The target is a ketosteroid isomerase-like protein from Bacteroidota, and the sequence shown may be one domain of it.

Target sequence: MRTKKSFIAITLTVISLFHLSHSHAQSKSNLEEAKKDIAASNAVFHQSFFKNDSSIFINCYTDDACLMAPNSPMACGREGIANFFRAGYNAGARSGKLVTTEIYGDGIEFVTEVGWGQVFDKNGTLIDEAKYLVLWKKTAKGWKMYRDSFSSNWRPK

The site has a helical part, running from K35 to K51, and a strand part comprising R94 to T101, I103 and F120. The starting design is a 65-residue minibinder.

Starting sequence: MIKIDNLIPYPSEVEVSTLEELKEELEKSGYTVLKAAKLGDNEYVIAMEDEDDNIVTGYFKLKEK

The two are predicted to dock like this:
């Protein structure tokens, strides 16, 4: 009885530690793979946006995504989001950078990204600086932006 | 050493001819390459971590062989 109880306790402890360690390692591995996919998607988005190619950048979003941009109504769906970014290009956005500073989540269904960016016009003049929080969703085609919120560091003109 | 200005979509022209050589030069410069996407002949967009663990993007045009 005492030996069986001690063995059961040791076995349950080892099983619990193994399960916890396995779950923790799997979550870290999933998040690291999500990080790589998100970084690649951001690179593709940025390249195609500054070339005004909505046929490419809109695929970085889910079909039912919403964009929460400053001083604008929420833009949802492929056409709403594409129209918003096309208007940004037409207003003079020509180059920029995007920096991801934080990524949170288990890397399974949803991941949160925090970062900042800068936008320059055709003359290399800084025309906006912003920070963002993006909710990414895992899809059959990879990680895609589901809710994209950003705000300018600059006051409205 | 490769210096990255992180401005998309303007490519940095580099003296290496292969993606593997580019990755090596970026790592010598303090970056960790996360993912590469080919955009055209000898053109790549590279997602990488800098020394502060921020994720940044570089756009590169490699030297023709």
């Amino acid at each position: 009885m005492r030996t069986k109880k001690s063995f059961i306790a040791i076995t349950l402890t080892v099983i619990s530690l193994f399960h916890l360690s396995h779950s923790h390692a799997q979550s870290k591995s999933n998040l690291e793979e999500a990080k790589k996919d998100i970084a690649a998607s951001n690179a593709v988005f940025h390249q195609s946006f500054f070339k005004n190619d909505s046929s490419i950048f809109i695929n970085c979003y889910t079909d039912d995504a919403c964009l929460m941009a400053p001083n604008s109504p929420m833009a949802c769906g492929r056409e709403g989001i594409a129209n918003f970014f096309r208007a940004g290009y037409n207003a003079g956005a020509r180059s920029g950078k995007l920096v991801t500073t934080e990524i949170y989540g288990d890397g399974i269904e949803f991941v949160t990204e925090v970062g900042w960016g800068q936008v320059f016009d055709k003359n290399g003049t800084l025309i906006d600086e912003a920070k963002y929080l993006v909710l990414w969703k895992k899809t059959a085609k990879g990680w895609k932006m589901y809710r994209d919120s950003f705000s300018s560091n600059w006051r409205p003109k | 050493m490769i210096k990255i200005d992180n401005l998309i979509p303007y490519p940095s022209e580099v003296e290496v001819s292969t993606l593997e050589e580019l990755k090596e030069e970026l790592e010598k410069s303090g970056y960790t390459v996360l993912k590469a996407a080919k955009l055209g002949d000898n053109e790549y967009v590279i997602a990488m971590e800098d020394e502060d663990d921020n994720i940044v993007t570089g756009y590169f045009k490699l030297k023709e062989k």

Binder residues 7 to 10 form a loop that lies against the target's H46, Q47, F50, S95, G96 and F120. Three binder strands cover the rest of the site. All structures and outcomes described here are computed, not measured.

## Variant 1: position 9

Mutating P to I at position 9 greatly reduces predicted binding. In the starting design, this loop proline rests against the target's F50 and S95. With isoleucine, the model cannot place the binder reliably. Proline restricts the backbone, so the loop may depend on its ring for shape as well as contact.

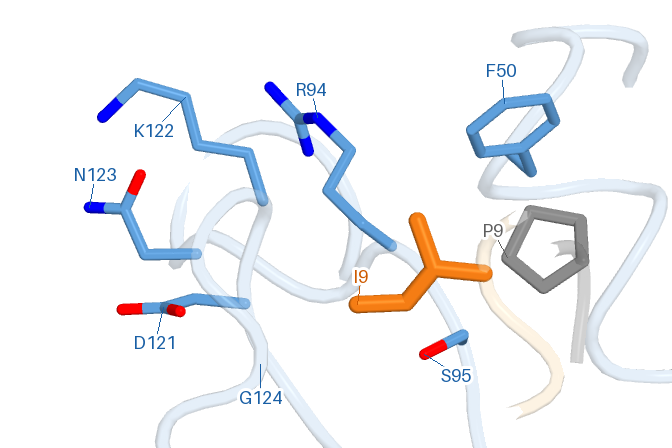
P to I at binder position 9 near target F50, R94 and S95, with the old side chain gray, the new one orange and target residues blue. The close-ups each come from a single predicted structure, whose polar contacts are dashed; the text counts only contacts that most of the models share.

## Variant 2: position 49

With E to F at position 49, the binder is far less likely to bind, by the model. The glutamate, on the second strand, forms a salt bridge with the target's K35. Phenylalanine cannot pair with that charge, which may be why no dependable pose emerges.

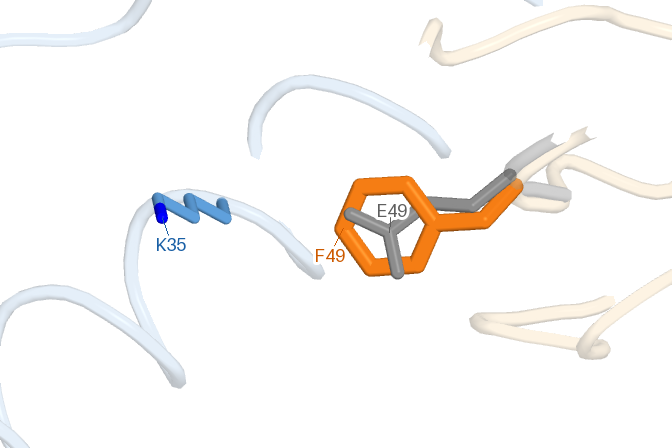
E to F at binder position 49, beside target K35.

## Variant 3: position 9

A variant with P to Q at position 9 underperforms the starting design in silico. Glutamine retains the contact with the target's S95 but loses F50. A flexible, polar side chain is probably a poorer partner for that aromatic ring than proline is.

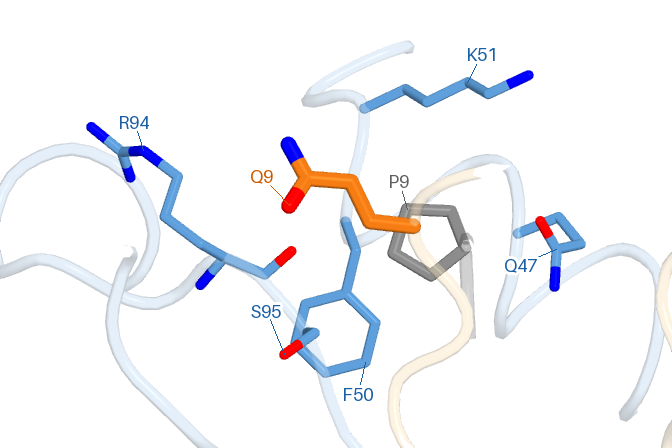
P to Q at binder position 9, with target Q47, F50 and S95.

## Variant 4: position 9

Changing P to W at position 9 is far inferior by the score. The proline contacts with target F50 and S95 give way to an uncertain pose. Since aliphatic, polar and aromatic replacements all fare worse, proline's compact, rigid shape seems to matter more than hydrophobicity alone.

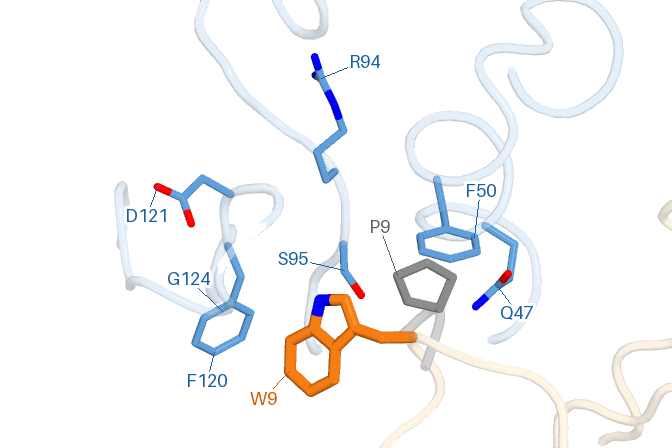
W replacing P at binder position 9, near target F50, S95 and F120.

## Variant 5: position 57

The mutation T to Q at position 57 improves predicted binding. Threonine, on the third strand, touches only the target's A43. Glutamine keeps that contact and adds hydrogen bonds to the target's H46 and L98 backbone. Its greater length apparently lets the amide reach both the helical and strand parts of the site. This becomes the best design so far.

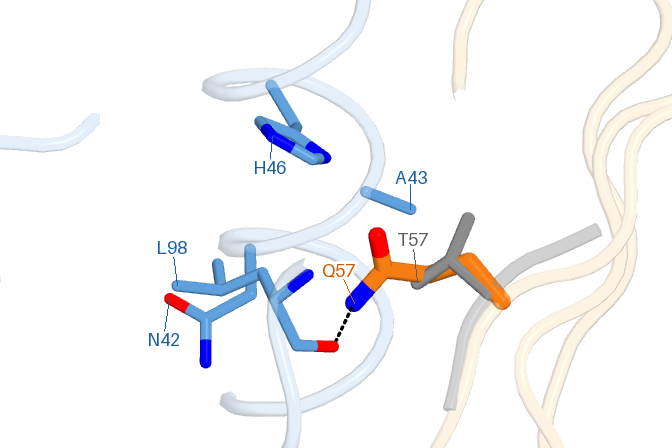
T to Q at binder position 57, among target A43, H46 and L98.

## Variant 6: position 54

Predicted binding is reduced by N to S at position 54. Asparagine, also on the third strand, lies against the target's V99, whereas serine only grazes V99, T100 and T101. The shorter side chain probably covers too little of this surface.

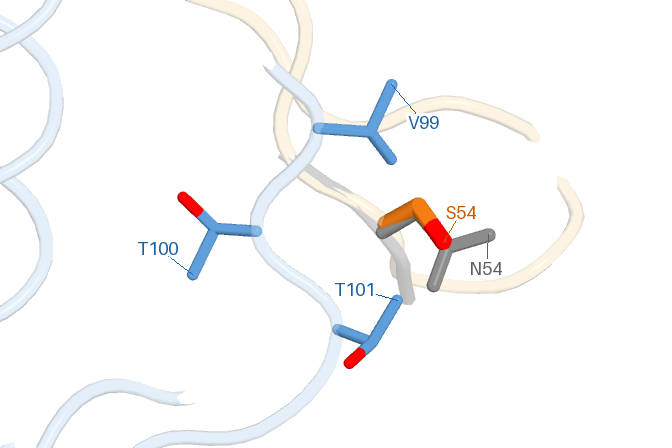
N to S at binder position 54, facing target V99, T100 and T101.

## Variant 7: position 6

Substituting N to T at position 6 leaves predicted binding essentially unchanged. The loop asparagine contacts the target's K97, while threonine merely brushes G96 and K97. The asparagine contact seems to contribute little, and the mutation is not kept.

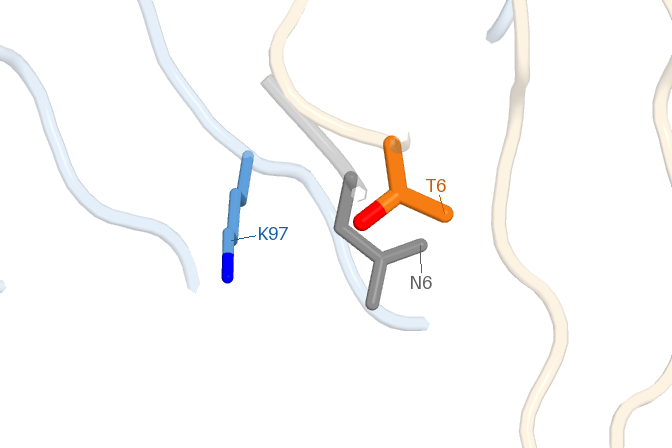
N to T at binder position 6, next to target K97.

## Variant 8: position 7

The variant carrying L to K at position 7 is inferior to the best design so far by the score. Leucine sits against the target's G96 and F120. Lysine keeps F120 but trades G96 for K97, and binder Q57 loses its hydrogen bond to the target's L98 backbone. A long, positive side chain beside another lysine may unsettle the loop.

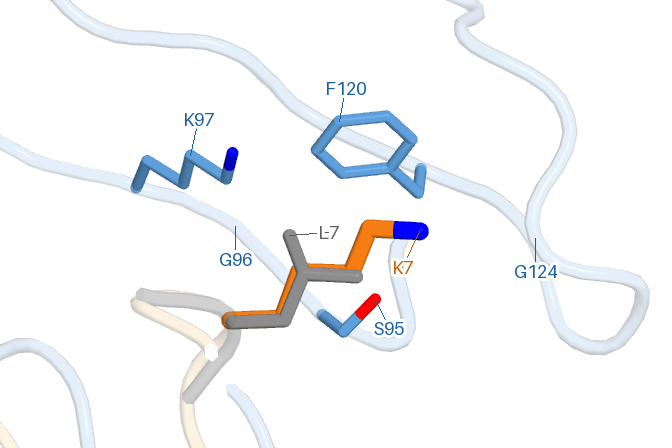
L to K at binder position 7, with target G96, K97 and F120.

## Variant 9: positions 6, 37, 45 and 54

Four mutations are combined: N to T at position 6, A to V at position 37, V to A at position 45 and N to L at position 54. Together they outperform the best design so far in silico, and all are carried forward.

On the first strand, V37 reaches the target's A40 and V44, where alanine had no consistent contact. L54 keeps the target's V99 and adds T101. The other two loosen contacts: A45 only skims the target's A43, and T6 lies lightly against its H46, G96 and K97. Added nonpolar packing is a plausible explanation, but no single mutation can be credited, and T6 alone made no clear difference.

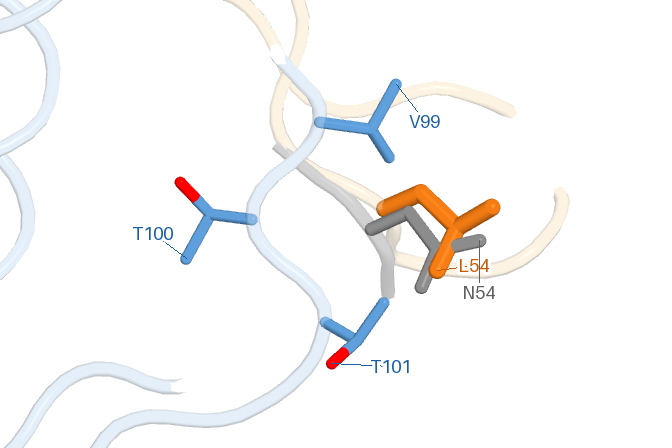
N to L at binder position 54, against target V99, T100 and T101.

## Variant 10: position 46

The binder is about as likely to bind, by the model, after I to V at position 46. Neither side chain at this second-strand position makes lasting contact with the target, so losing one carbon plausibly leaves the interface undisturbed. Isoleucine stays.

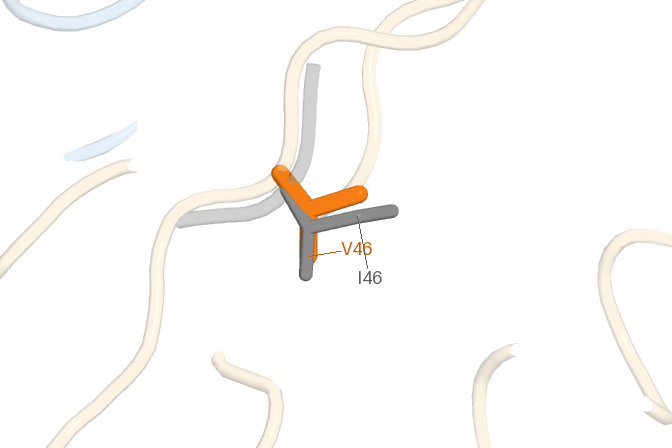
I to V at binder position 46, with no target residue close enough to draw.

## Variant 11: position 34

Introducing L to D at position 34 sharply reduces predicted binding. Leucine, on the first strand, makes only glancing contact with the target's K36 and A39, while aspartate packs against K36. Elsewhere, binder V37 loses target A40, but binder E43 gains a salt bridge with target K51, and binder A45 and Q57 gain packing. These contacts do not explain so large a drop. Aspartate is generally unfavorable in strands and may disturb the binder's own sheet.

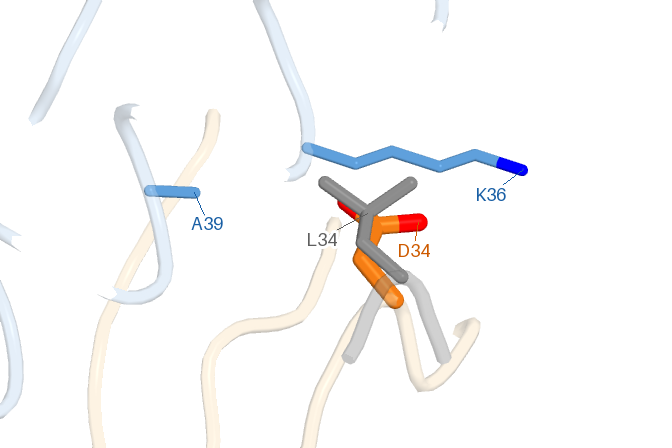
L to D at binder position 34, near target K36 and A39.

## Variant 12: position 55

With I to V at position 55, the variant is roughly equal by the score. Isoleucine contacts the target's K35, A39 and T100 and forms a backbone-to-backbone hydrogen bond with T100. Valine keeps only the T100 interactions, suggesting that this strand pairing matters more than side-chain reach. The mutation is not adopted.

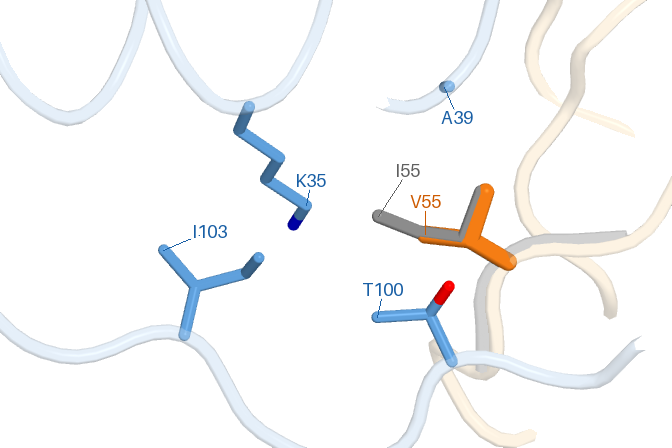
I to V at binder position 55, with target K35, A39 and T100.

## Variant 13: position 7

Replacing L with A at position 7 makes the binder more likely to bind, by the model. Alanine retains leucine's contacts with the target's G96 and F120, adds K97, and forms a backbone-to-backbone hydrogen bond with G96. Binder Q57 regains a hydrogen bond to target H46, although binder K35 loses its salt bridge with target D37. A small side chain may let the loop settle closer to the target's strand. This is now the best design so far.

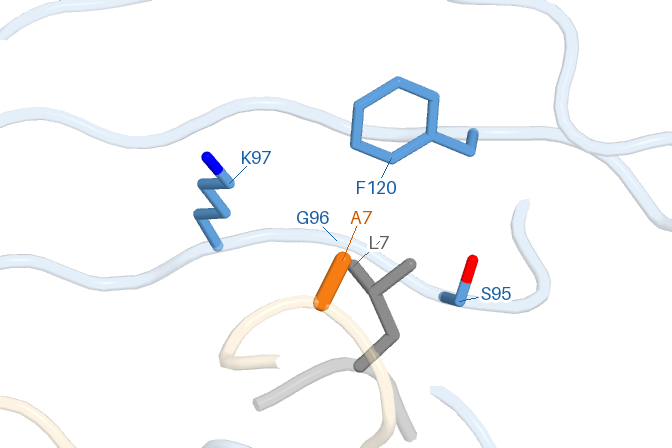
L to A at binder position 7, beside target G96, K97 and F120.

## Variant 14: position 7

Going from A to N at position 7 leaves predicted binding about the same. Asparagine gives up the target's G96 and F120, stays against K97 and hydrogen-bonds to the L98 backbone. Binder Y10 gains a hydrogen bond to the target's R94 backbone, while binder L39 loses target Q47 and binder Q57 loses its bond to H46. Gains and losses appear to cancel, and alanine is retained.

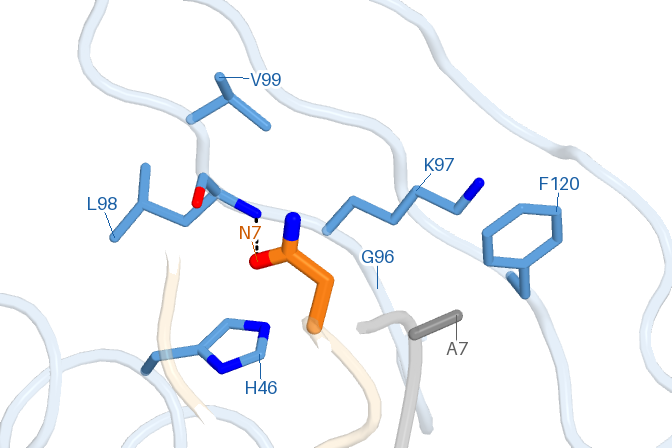
A to N at binder position 7, with target G96, K97, L98 and F120.

## Variant 15: position 6

Reverting T to N at position 6 underperforms in silico. Threonine lightly touches the target's H46, G96 and K97, and asparagine just grazes K97. Such faint contacts do not explain the result well. The opposite swap was neutral in variant 7, so the preference may depend on the mutations adopted since. Threonine remains.

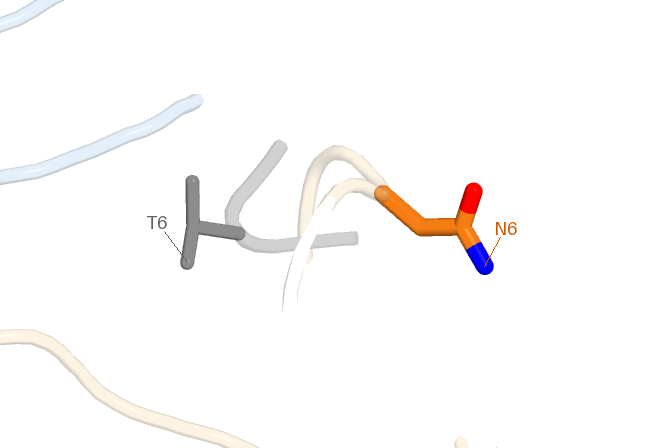
T to N at binder position 6, with the old binder laid onto the new pose and no target residue near enough to draw.

## Variant 16: position 8

The mutation I to S at position 8 is superior by the score and is kept. This loop isoleucine no longer has the steady target contacts it made in the starting design, and serine only brushes the target's H46. Nearby, binder P9 gains target Q47 and binder Y10 gains target K51. Binder K35 recovers its salt bridge with target D37, while binder L39 loses target Q47 and binder Q57 loses its hydrogen bond to H46. The benefit is probably indirect, with a smaller polar residue letting the loop sit differently.

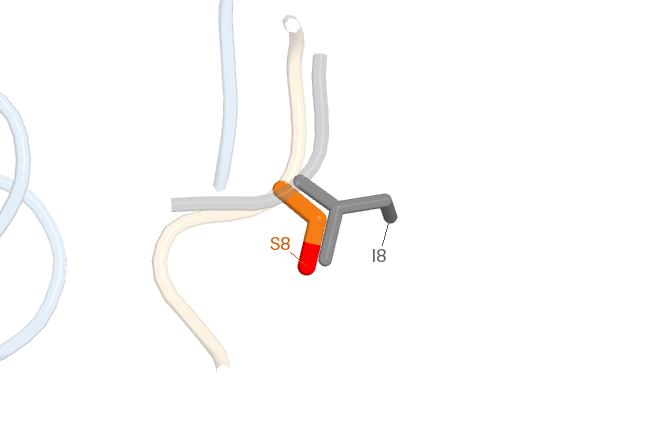
I to S at binder position 8, with no target residue within drawing range.

## The resulting design

Variant 16 is the best overall, with a confidently modelled interface and greatly improved predicted binding relative to the start. It carries T6, A7, S8, V37, A45, L54 and Q57.

Final sequence: MIKIDTASPYPSEVEVSTLEELKEELEKSGYTVLKAVKLGDNEYAIAMEDEDDLIVQGYFKLKEK

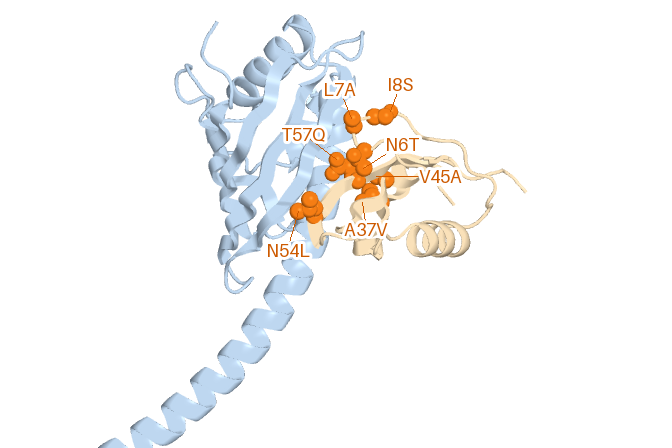
The final complex, with the target pale blue, the binder pale orange and side chains that differ from the start as orange spheres.

## What the target wants from a binder

In the loop, the predictions favor proline at position 9, against the target's Q47, F50 and S95, flanked by small residues. Alanine or asparagine suits position 7, serine suits position 8, and threonine is preferred at position 6 in the later design.

Along the target's strand, they favor backbone pairing with T100 from isoleucine or valine at binder position 55, and glutamine at position 57 to reach the L98 backbone and H46. Nonpolar L54 over target V99 and T101, and V37 over target A40, fit well, though they were tested only within a group.

On the helical side, the modelled interface includes two salt bridges, binder E49 with target K35 and binder K35 with target D37. Binder Y59, which was never varied, hydrogen-bonds to the target's H46 and the backbones of A43 and Q47.

The predictions disfavor replacing the binder's P9, exchanging its E49 for an aromatic residue, and placing aspartate at position 34, lysine at position 7 or serine at position 54.